The target is a DUF995 domain-containing protein from Pseudoruegeria.

Target sequence: MKAILAAVLALAPATGFAAEWKTLGENEILAVLAGASVEYIAARQEFLSSGDTIWDTGEKQLGHWTVNGGKYCSQWPPSSEITCYTVEQMVEDESRIRFTDPQGKVSNGRITGRK

Starting antibody Fv, numbered sequentially along each chain: VH: EVQLVESGGGLIQPGGSLRLSCVVSGFTSDLYFDSWIRQAPGKGLEWVSVIYPGGLTNYADSVKGRFTISRDSSQNTLYLQMNSLRAEDTAVYYCARFSENSSAWGQGTLVTVSS VL: DIQMTQSPSPLSASVGDRVTITCQASQDDALLYNWYQQKPGKAPKLLIHDTDNLQAGVPSRFSGSGSGTDFTFTISSLQPEDIATYYCQQLGFYSMTFGGGTKVEIK

In silico complex, binder last:
């Protein structure tokens, strides 16, 4: 059962490839996000080096972002709520990032540009 | 659970106009967009149009300038206004809601463009 | 616009066979890739989202893999109820493209 169970996880060479993700630390999150443009399934976001961020679904919202406690944190007025996310980057493709909220919900993004 | 129900299909002559409706019920907590996809008899799936939560829209080149997607949020209804219809617009039209990890589809409504 | 080239089309196989369907994207800038099953007279059903994530309730004989522009959908042991047309899909920012479809038949 040891070899068979382990072999099930690795049975399909090449065709079973799964992406590797690394968790970004505080300085890495800042380096990756500052100045970045990111696309999501139904929105685009710009991360300004000023600490402003713009969320665009066809209607733009201005928010504020920081890096704190090894996480990306944002606030979207008029709400005062701050939400913080774990940030991961795909090892094989550094344009691919994902955010995990406190409830474990994952949102995937693709970096499409940088200023 | 999201459910979508299309209506408004039928037989129309070339050059005519038709408006499709899609009533959406159920709750979507994730970021999503809504779309029209069509399938000509015996053919594959063809994307037609998309609308984002903030009103951003886009169209396939084959329908651009003739079709308009819109939403009435007070009635949870998605529309497709189809003008200057051509024989090649003959298809089953599906409305669908897409999120990062899900899609929900209606059962489709048939549009036949024929003399 | 991203083109999705899907092969084979059609595909004939025996019950119990391993079935492999491939899609190639013309560009590597989609947000994610999905796989659908469609039976005659029905709307498409999402089987796999974001390359390799199986939808709830979908049998484990279905799987997906791939990276960059090359994606693979596999049925490890074809069952009679798997007769359907399968489509890959790319999702981009406010657009999408479907592959041409692969009709899977039992021989």
């Amino acid at each position: 059962m040891k070899a068979i169970l382990a072999a099930v996880l690795a049975l399909a060479p090449a065709t079973g490839f799964a992406a590797e993700w690394k968790t970004l630390g505080e300085n890495e999150i800042l380096a990756v996000l500052a100045g970045a443009s990111v696309e999501y399934i139904a929105a685009r976001q710009e991360f300004l080096s000023s600490g402003d961020t713009i969320w665009d679904t066809g209607e733009k919202q201005l928010g504020h972002w920081t890096v704190n406690g090894g996480k990306y944190c944002s606030q979207w007025p008029p709400s005062s709520e701050i939400t913080c996310y774990t940030v991961e980057q795909m090892v094989e493709d550094e344009s691919r990032i994902r955010f995990t909220d406190p409830q474990g919900k994952v949102s995937n993004g693709r970096i499409t540009g940088r200023k | 659970e999201v459910q979508l129900v299309e209506s408004g299909g039928g037989l129309i002559q070339p050059g005519g106009s038709l408006r499709l409706s899609c009533v959406v019920s159920g709750f979507t907590s994730d970021l999503y967009f809504d779309s029209w996809i069509r399938q000509a008899p015996g053919k594959g799936l063809e994307w037609v149009s998309v609308i984002y939560p903030g009103g951003l829209t886009n169209y396939a080149d084959s329908v651009k300038g003739r079709f308009t997607i819109s939403r009435d949020s007070s009635q949870n209804t998605l529309y497709l206004q189809m003008n200057s219809l051509r024989a090649e617009d003959t298809a089953v039209y599906y409305c669908a809601r897409f999120s990062e990890n899900s899609s929900a589809w209606g059962q489709g409504t048939l549009v036949t463009v024929s003399s | 616009d991203i083109q999705m080239t899907q092969s084979p089309s059609p595909l004939s196989a025996s019950v119990g066979d391993r079935v492999t369907i491939t899609c190639q994207a013309s560009q590597d800038d989609a947000l994610l890739y999905n796989w659908y099953q469609q039976k005659p007279g029905k709307a498409p059903k999402l089987l796999i989202h974001d390359t390799d994530n199986l939808q709830a309730g979908v049998p484990s004989r279905f799987s997906g893999s791939g990276s960059g522009t090359d994606f693979t959908f596999t049925i490890s042991s074809l069952q009679p109820e798997d007769i359907a047309t399968y489509y890959c899909q790319q999702l981009g920012f406010y657009s999408m493209t479907f592959g041409g479809g692969t009709k899977v038949e039992i021989k």

Every structure and every judgment about binding here is predicted by computation, and none has been measured.

The first variant, heavy-chain S29L in CDR-H1, scores below the starting design. The serine only grazes target Lys105, and the leucine finds no lasting partner. A larger hydrophobic side chain with nothing to cover may be a liability, though the contacts say little about the loss. The starting sequence remains the working design.

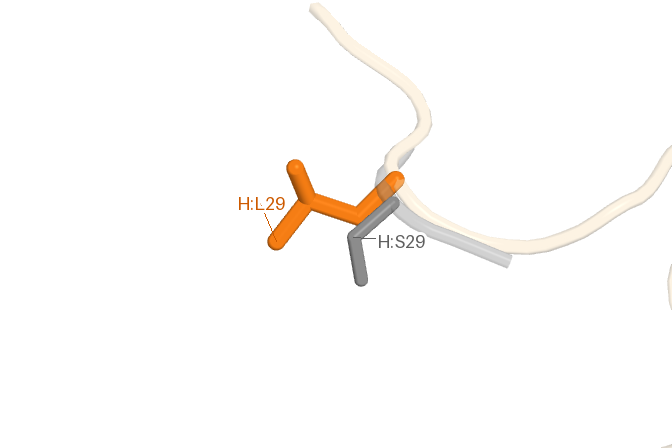
Heavy-chain S29L is shown with the old side chain in gray and the new in orange; target residues, blue in close-ups, are too distant to appear here. These views use one predicted model apiece and draw its polar contacts as dashes; the description keeps to bonds found in a majority of the models.

With heavy-chain N101D in CDR-H3, predicted binding is stronger. The asparagine has no steady hold on the target, whereas the aspartate forms a salt bridge with target Lys105. Heavy-chain Asp30 also settles against that lysine, and light-chain Asp50 gains a hydrogen bond to target Asn108. Because the swap adds negative charge with almost no change in shape, charge pairing is the likely benefit. It enters the working design.

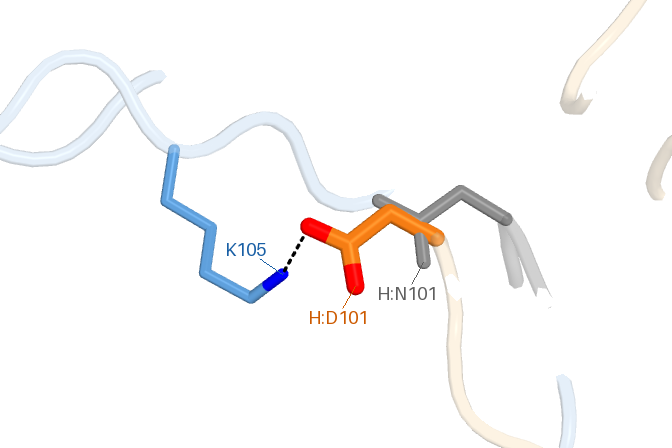
Heavy-chain N101D is shown beside target Lys105.

Heavy-chain L56R, in CDR-H2, scores above the working design. The leucine rests against target Thr57; the longer arginine lies along target Gly58 and makes a salt bridge with target Asp56. It also approaches the positive charge of target Arg44, but the attraction appears to outweigh the repulsion. The arginine is carried forward.

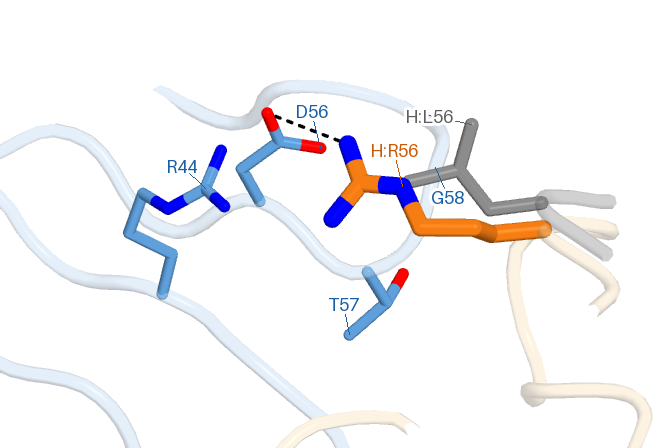
Heavy-chain L56R is shown with target Arg44, Asp56, Thr57 and Gly58.

Light-chain L91W, in CDR-L3, makes predicted binding far weaker. At this stage the leucine has no steady contact, while the tryptophan reaches target Ile41. Elsewhere, however, heavy-chain Tyr52 loses its hydrogen bond to the Ile41 backbone, and heavy-chain Arg56 and Glu100 lose their packing against target Gly58 and Val106, respectively. The bulky ring may make its own contact by displacing the surrounding loops. The leucine stays.

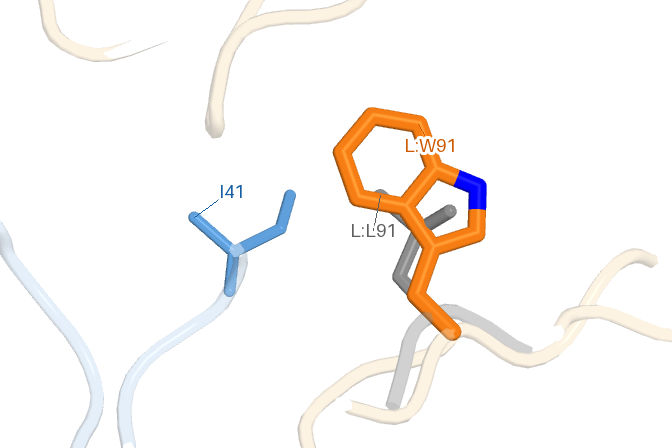
Light-chain L91W is shown next to target Ile41.

In the same loop, light-chain F93K scores below the working design. The phenylalanine spreads across target Glu39, Ala43 and Arg44, while the lysine engages only Glu39, through packing and a salt bridge. Heavy-chain contacts suffer too, including the salt bridge from Arg56 to target Asp56. The new charge pair seems a poor exchange for a broad aromatic surface, and the swap is dropped.

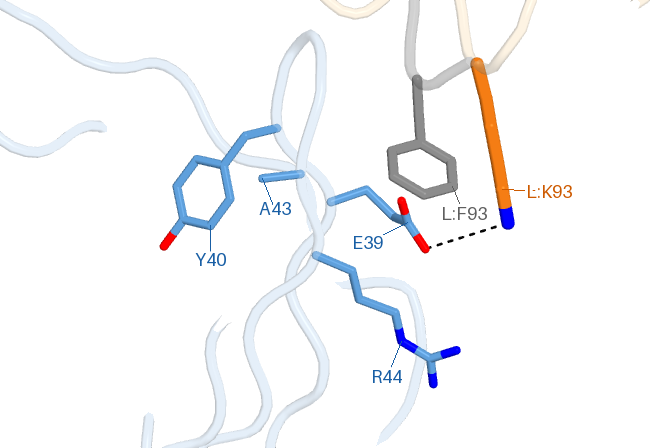
Light-chain F93K is shown among target Glu39, Tyr40, Ala43 and Arg44.

For heavy-chain E100L + light-chain L31R + light-chain G92A, predicted binding is much weaker. In CDR-H3, leucine cannot make the glutamate's hydrogen bonds to target Asn108. In CDR-L1, arginine gives up the leucine's packing against target Tyr40, Ile41, Gly109 and Arg110, pairing with target Glu39 but nearing target Arg44. The alanine in CDR-L3 finds no partner. The antibody shifts on the target, and the salt bridges of heavy-chain Arg56 and Asp101 break. No single swap can be blamed, and none is kept.

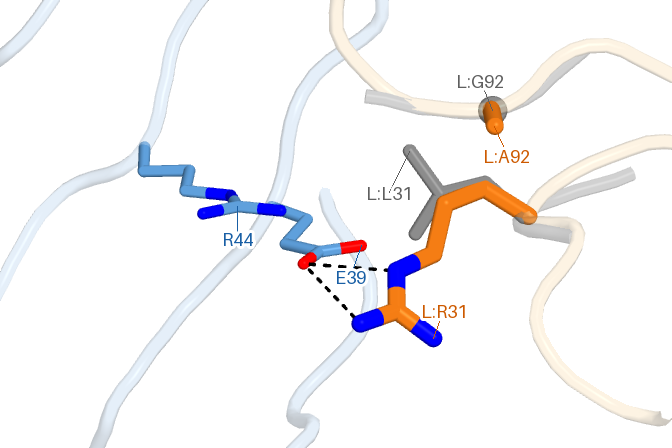
Light-chain L31R + G92A is shown with target Glu39 and Arg44, the old binder superimposed on the new pose.

The variant heavy-chain L31T + light-chain D50S scores below the working design. The CDR-H1 leucine fits against target Ala42, Ala43 and Trp55, a nonpolar patch that the smaller, more polar threonine only skims. In CDR-L2, serine loses the aspartate's hydrogen bond to target Asn108. Either shortening could explain the decline, which comes despite a new hydrogen bond from light-chain Tyr94 to target Arg44. Both swaps are set aside.

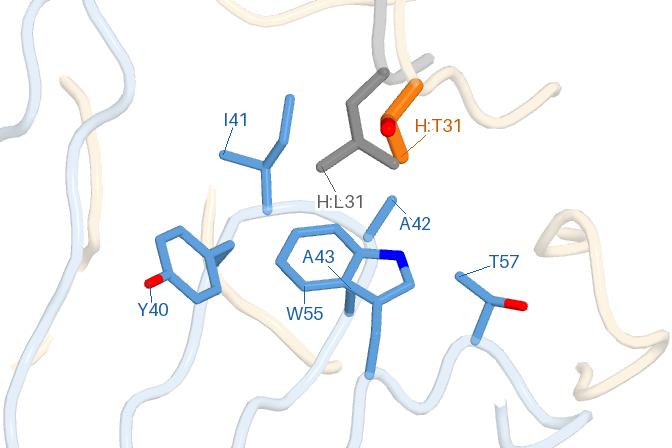
Heavy-chain L31T is shown with target residues including Ala42, Ala43 and Trp55.

Heavy-chain P53V + light-chain D28T + light-chain D50E scores far below the working design. In CDR-L1, threonine keeps a backbone hydrogen bond to target Arg96 and removes a repulsion with target Asp93, but forfeits the salt bridge to Arg96. The glutamate preserves the hydrogen bond to target Asn108, and the CDR-H2 valine loses the proline's faint contacts. The missing salt bridge is a plausible cause, though it is not tested alone and heavy-chain packing also loosens. The working design is unchanged.

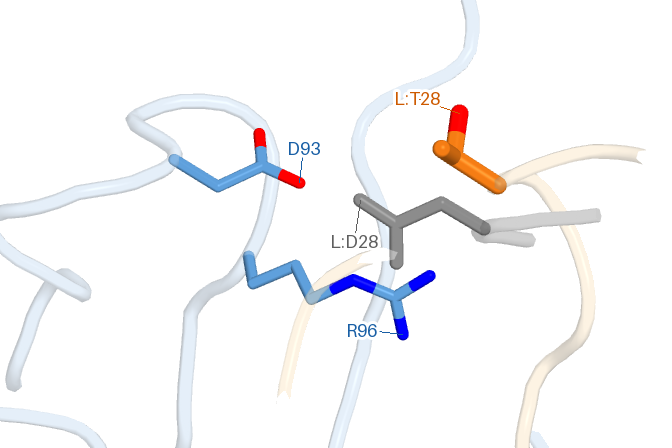
Light-chain D28T is shown near target Asp93 and Arg96.

Combining heavy-chain F33L + light-chain L31I gives stronger predicted binding. The CDR-H1 leucine covers target Ile41 and Ala42, as the phenylalanine does. The isoleucine retains target Glu39, Tyr40 and Ile41 while trading Gly109 and Arg110 for Asn108. Light-chain Leu91 now meets target Ile41, and the backbone of light-chain Asp29 bonds to target Arg110, although heavy-chain Tyr52 loses its hydrogen bond. A closer hydrophobic fit around Ile41 may explain the gain. The swaps join the working design together.

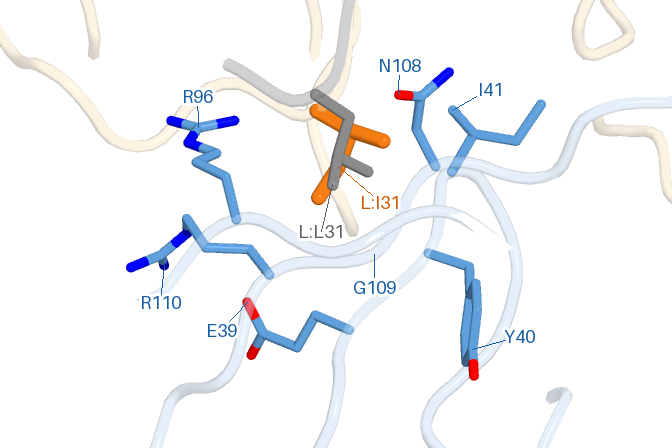
Light-chain L31I is shown with target residues including Glu39, Tyr40, Ile41 and Asn108.

On its own, heavy-chain P53L weakens predicted binding. Neither side chain does more than brush the target, but neighboring heavy-chain Gly54 loses a hydrogen bond from its backbone to target Thr57. Proline restricts backbone rotation, so its value probably lies in holding CDR-H2 in shape. The proline is retained.

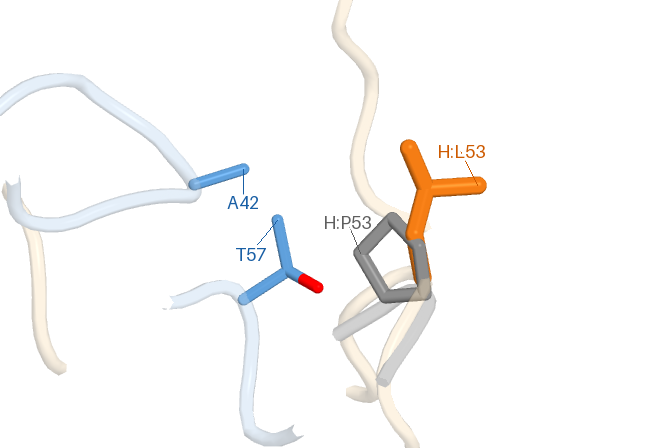
Heavy-chain P53L is shown beside target Ala42 and Thr57.

Heavy-chain E100D + light-chain D29K scores about level with the working design. The shorter aspartate packs less widely but keeps the hydrogen bonds to the backbone and side chain of target Asn108. The CDR-L1 lysine largely lets go of target Arg110, which light-chain Asp28 takes up with a salt bridge and a backbone hydrogen bond. Gains and losses appear to cancel, and the variant is not adopted.

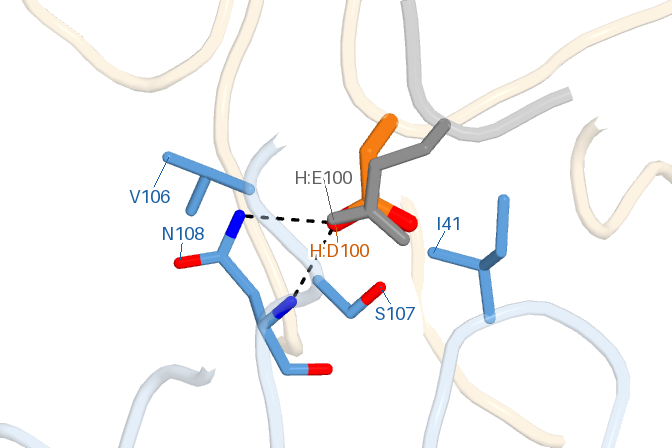
Heavy-chain E100D is shown with target Ile41, Val106, Ser107 and Asn108.

Heavy-chain S99T, in CDR-H3, leaves predicted binding essentially unchanged. Serine and threonine both sit at the fringe of target Ile41, and the added methyl group seems to find nothing useful to do. The serine remains.

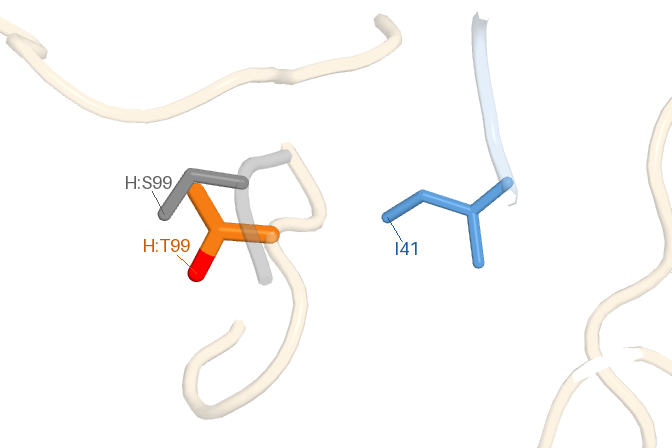
Heavy-chain S99T is shown near target Ile41.

The variant heavy-chain Y52S + heavy-chain E100D + light-chain D29K scores above the working design. Since the latter two swaps are neutral as a pair, the gain points to Y52S, at least in their company. The CDR-H2 tyrosine leans on target Ala42; the serine instead sits against target Thr57 and hydrogen-bonds to its backbone. Heavy-chain Leu31 gains target Tyr40 and Ile41, perhaps because removing the ring allows a closer approach. Heavy-chain Arg56 loses its salt bridge to target Asp56, but all three swaps are carried forward.

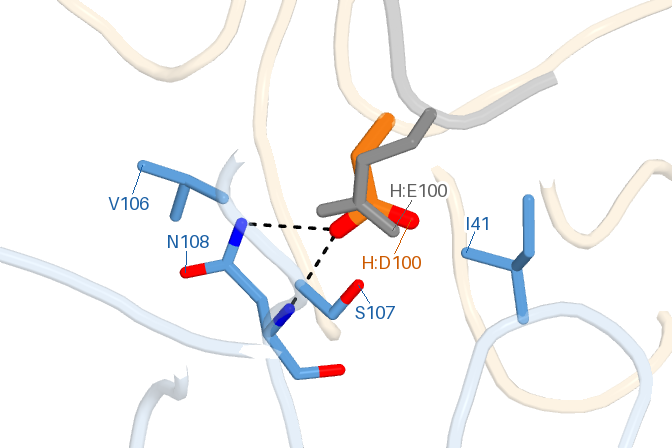
Heavy-chain E100D is shown in this variant alongside target Ile41, Val106, Ser107 and Asn108.

With heavy-chain S29D + heavy-chain D100A + light-chain F93E, predicted binding is far weaker. Alanine cannot sustain the hydrogen bonds to target Asn108. The glutamate gains a salt bridge with target Arg44, but sits near the like charge of target Glu39 and no longer covers target Ala43. The new aspartate scarcely reaches target Lys105, and heavy-chain Ser52 parts from target Thr57. Several of these changes may contribute, and the variant is discarded.

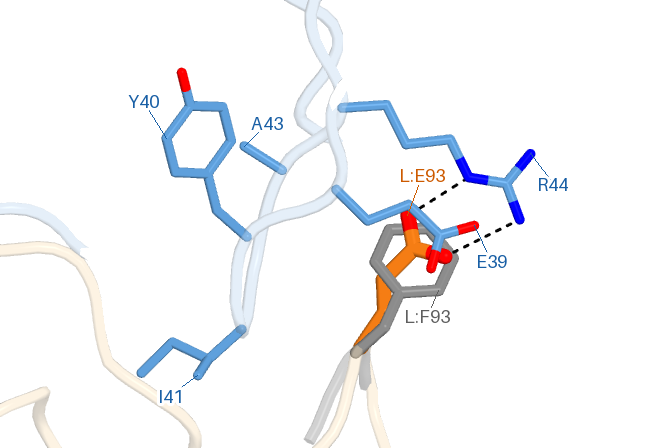
Light-chain F93E is shown with target residues including Glu39, Ala43 and Arg44.

Heavy-chain R56N scores about the same as the working design. By now the arginine has no salt bridge and merely lies near target Arg44, which may be why its charge is dispensable. Asparagine removes that repulsion and touches target Gly58, while heavy-chain Ser52 loses its packing against target Thr57. The arginine is left in place.

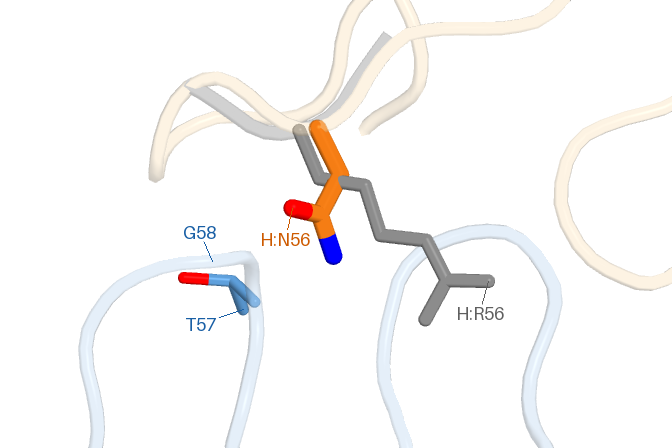
Heavy-chain R56N is shown beside target Thr57 and Gly58.

Heavy-chain D100E + light-chain I31L, which restores two starting residues, makes no clear difference to predicted binding. Either acid hydrogen-bonds to target Asn108, and either hydrophobic side chain covers target Tyr40 and Ile41. The leucine adds target Glu39 and Gly109, but packing slips elsewhere, including that of heavy-chain Leu31 against target Tyr40. The exchanges seem to balance, and neither swap is taken up.

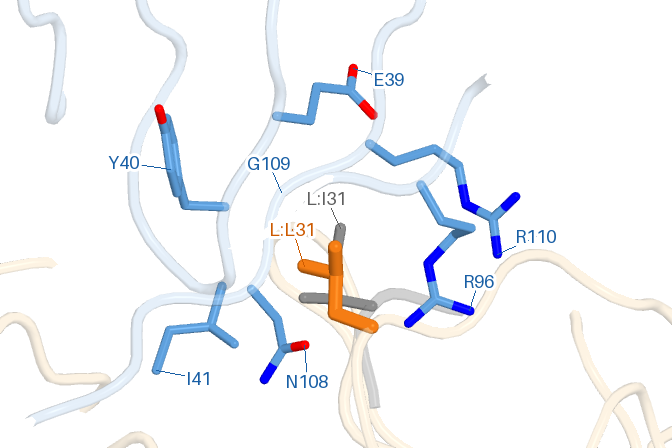
Light-chain I31L is shown with target residues including Glu39, Tyr40, Ile41 and Gly109.

The best design overall carries heavy-chain F33L + Y52S + L56R + E100D + N101D and light-chain D29K + L31I. It scores far above the starting design, and its interface is predicted with confidence.

Final sequences: VH: EVQLVESGGGLIQPGGSLRLSCVVSGFTSDLYLDSWIRQAPGKGLEWVSVISPGGRTNYADSVKGRFTISRDSSQNTLYLQMNSLRAEDTAVYYCARFSDDSSAWGQGTLVTVSS VL: DIQMTQSPSPLSASVGDRVTITCQASQDKAILYNWYQQKPGKAPKLLIHDTDNLQAGVPSRFSGSGSGTDFTFTISSLQPEDIATYYCQQLGFYSMTFGGGTKVEIK

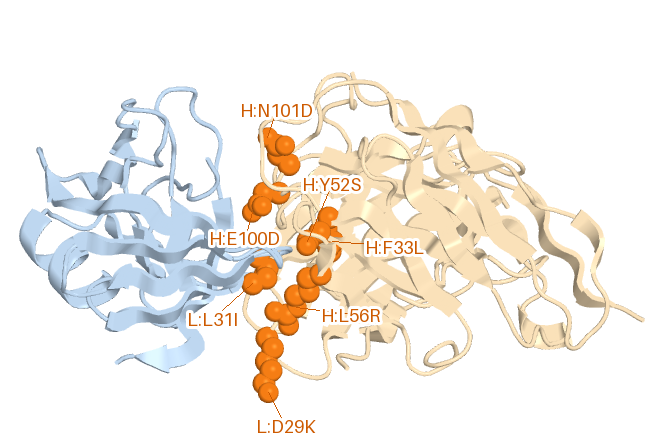
The whole final complex is shown with the target in pale blue, the binder in pale orange and the side chains that differ from the start as orange spheres.

Against this target, the predictions favor a hydrophobic center over target Tyr40, Ile41, Ala42, Ala43 and Trp55. Medium-sized aliphatic side chains supply it at heavy-chain positions 31 and 33 and light-chain positions 31 and 91, while light-chain Phe93 spans target Glu39, Ala43 and Arg44. Beside this center, light-chain Tyr94 hydrogen-bonds to the target backbone, and a compact stretch of heavy-chain Ser52, Pro53 and Gly54 holds target Thr57.

Around the center, the predictions favor acids with definite partners: heavy-chain Asp30 and Asp101 for target Lys105, light-chain Asp28 for target Arg96 and Arg110, and light-chain Asp50 together with either acid at heavy-chain position 100 for target Asn108. Arginine at heavy-chain position 56 appears useful while it can reach target Asp56, and replaceable otherwise.

The predictions disfavor tryptophan at light-chain position 91, lysine at light-chain position 93, and leucine at heavy-chain position 29 or 53. They also disfavor combinations that remove the acid at heavy-chain position 100 or light-chain position 28, or that put polar side chains into the hydrophobic center. A new contact or salt bridge is best judged alongside what the neighboring loops lose in making room for it.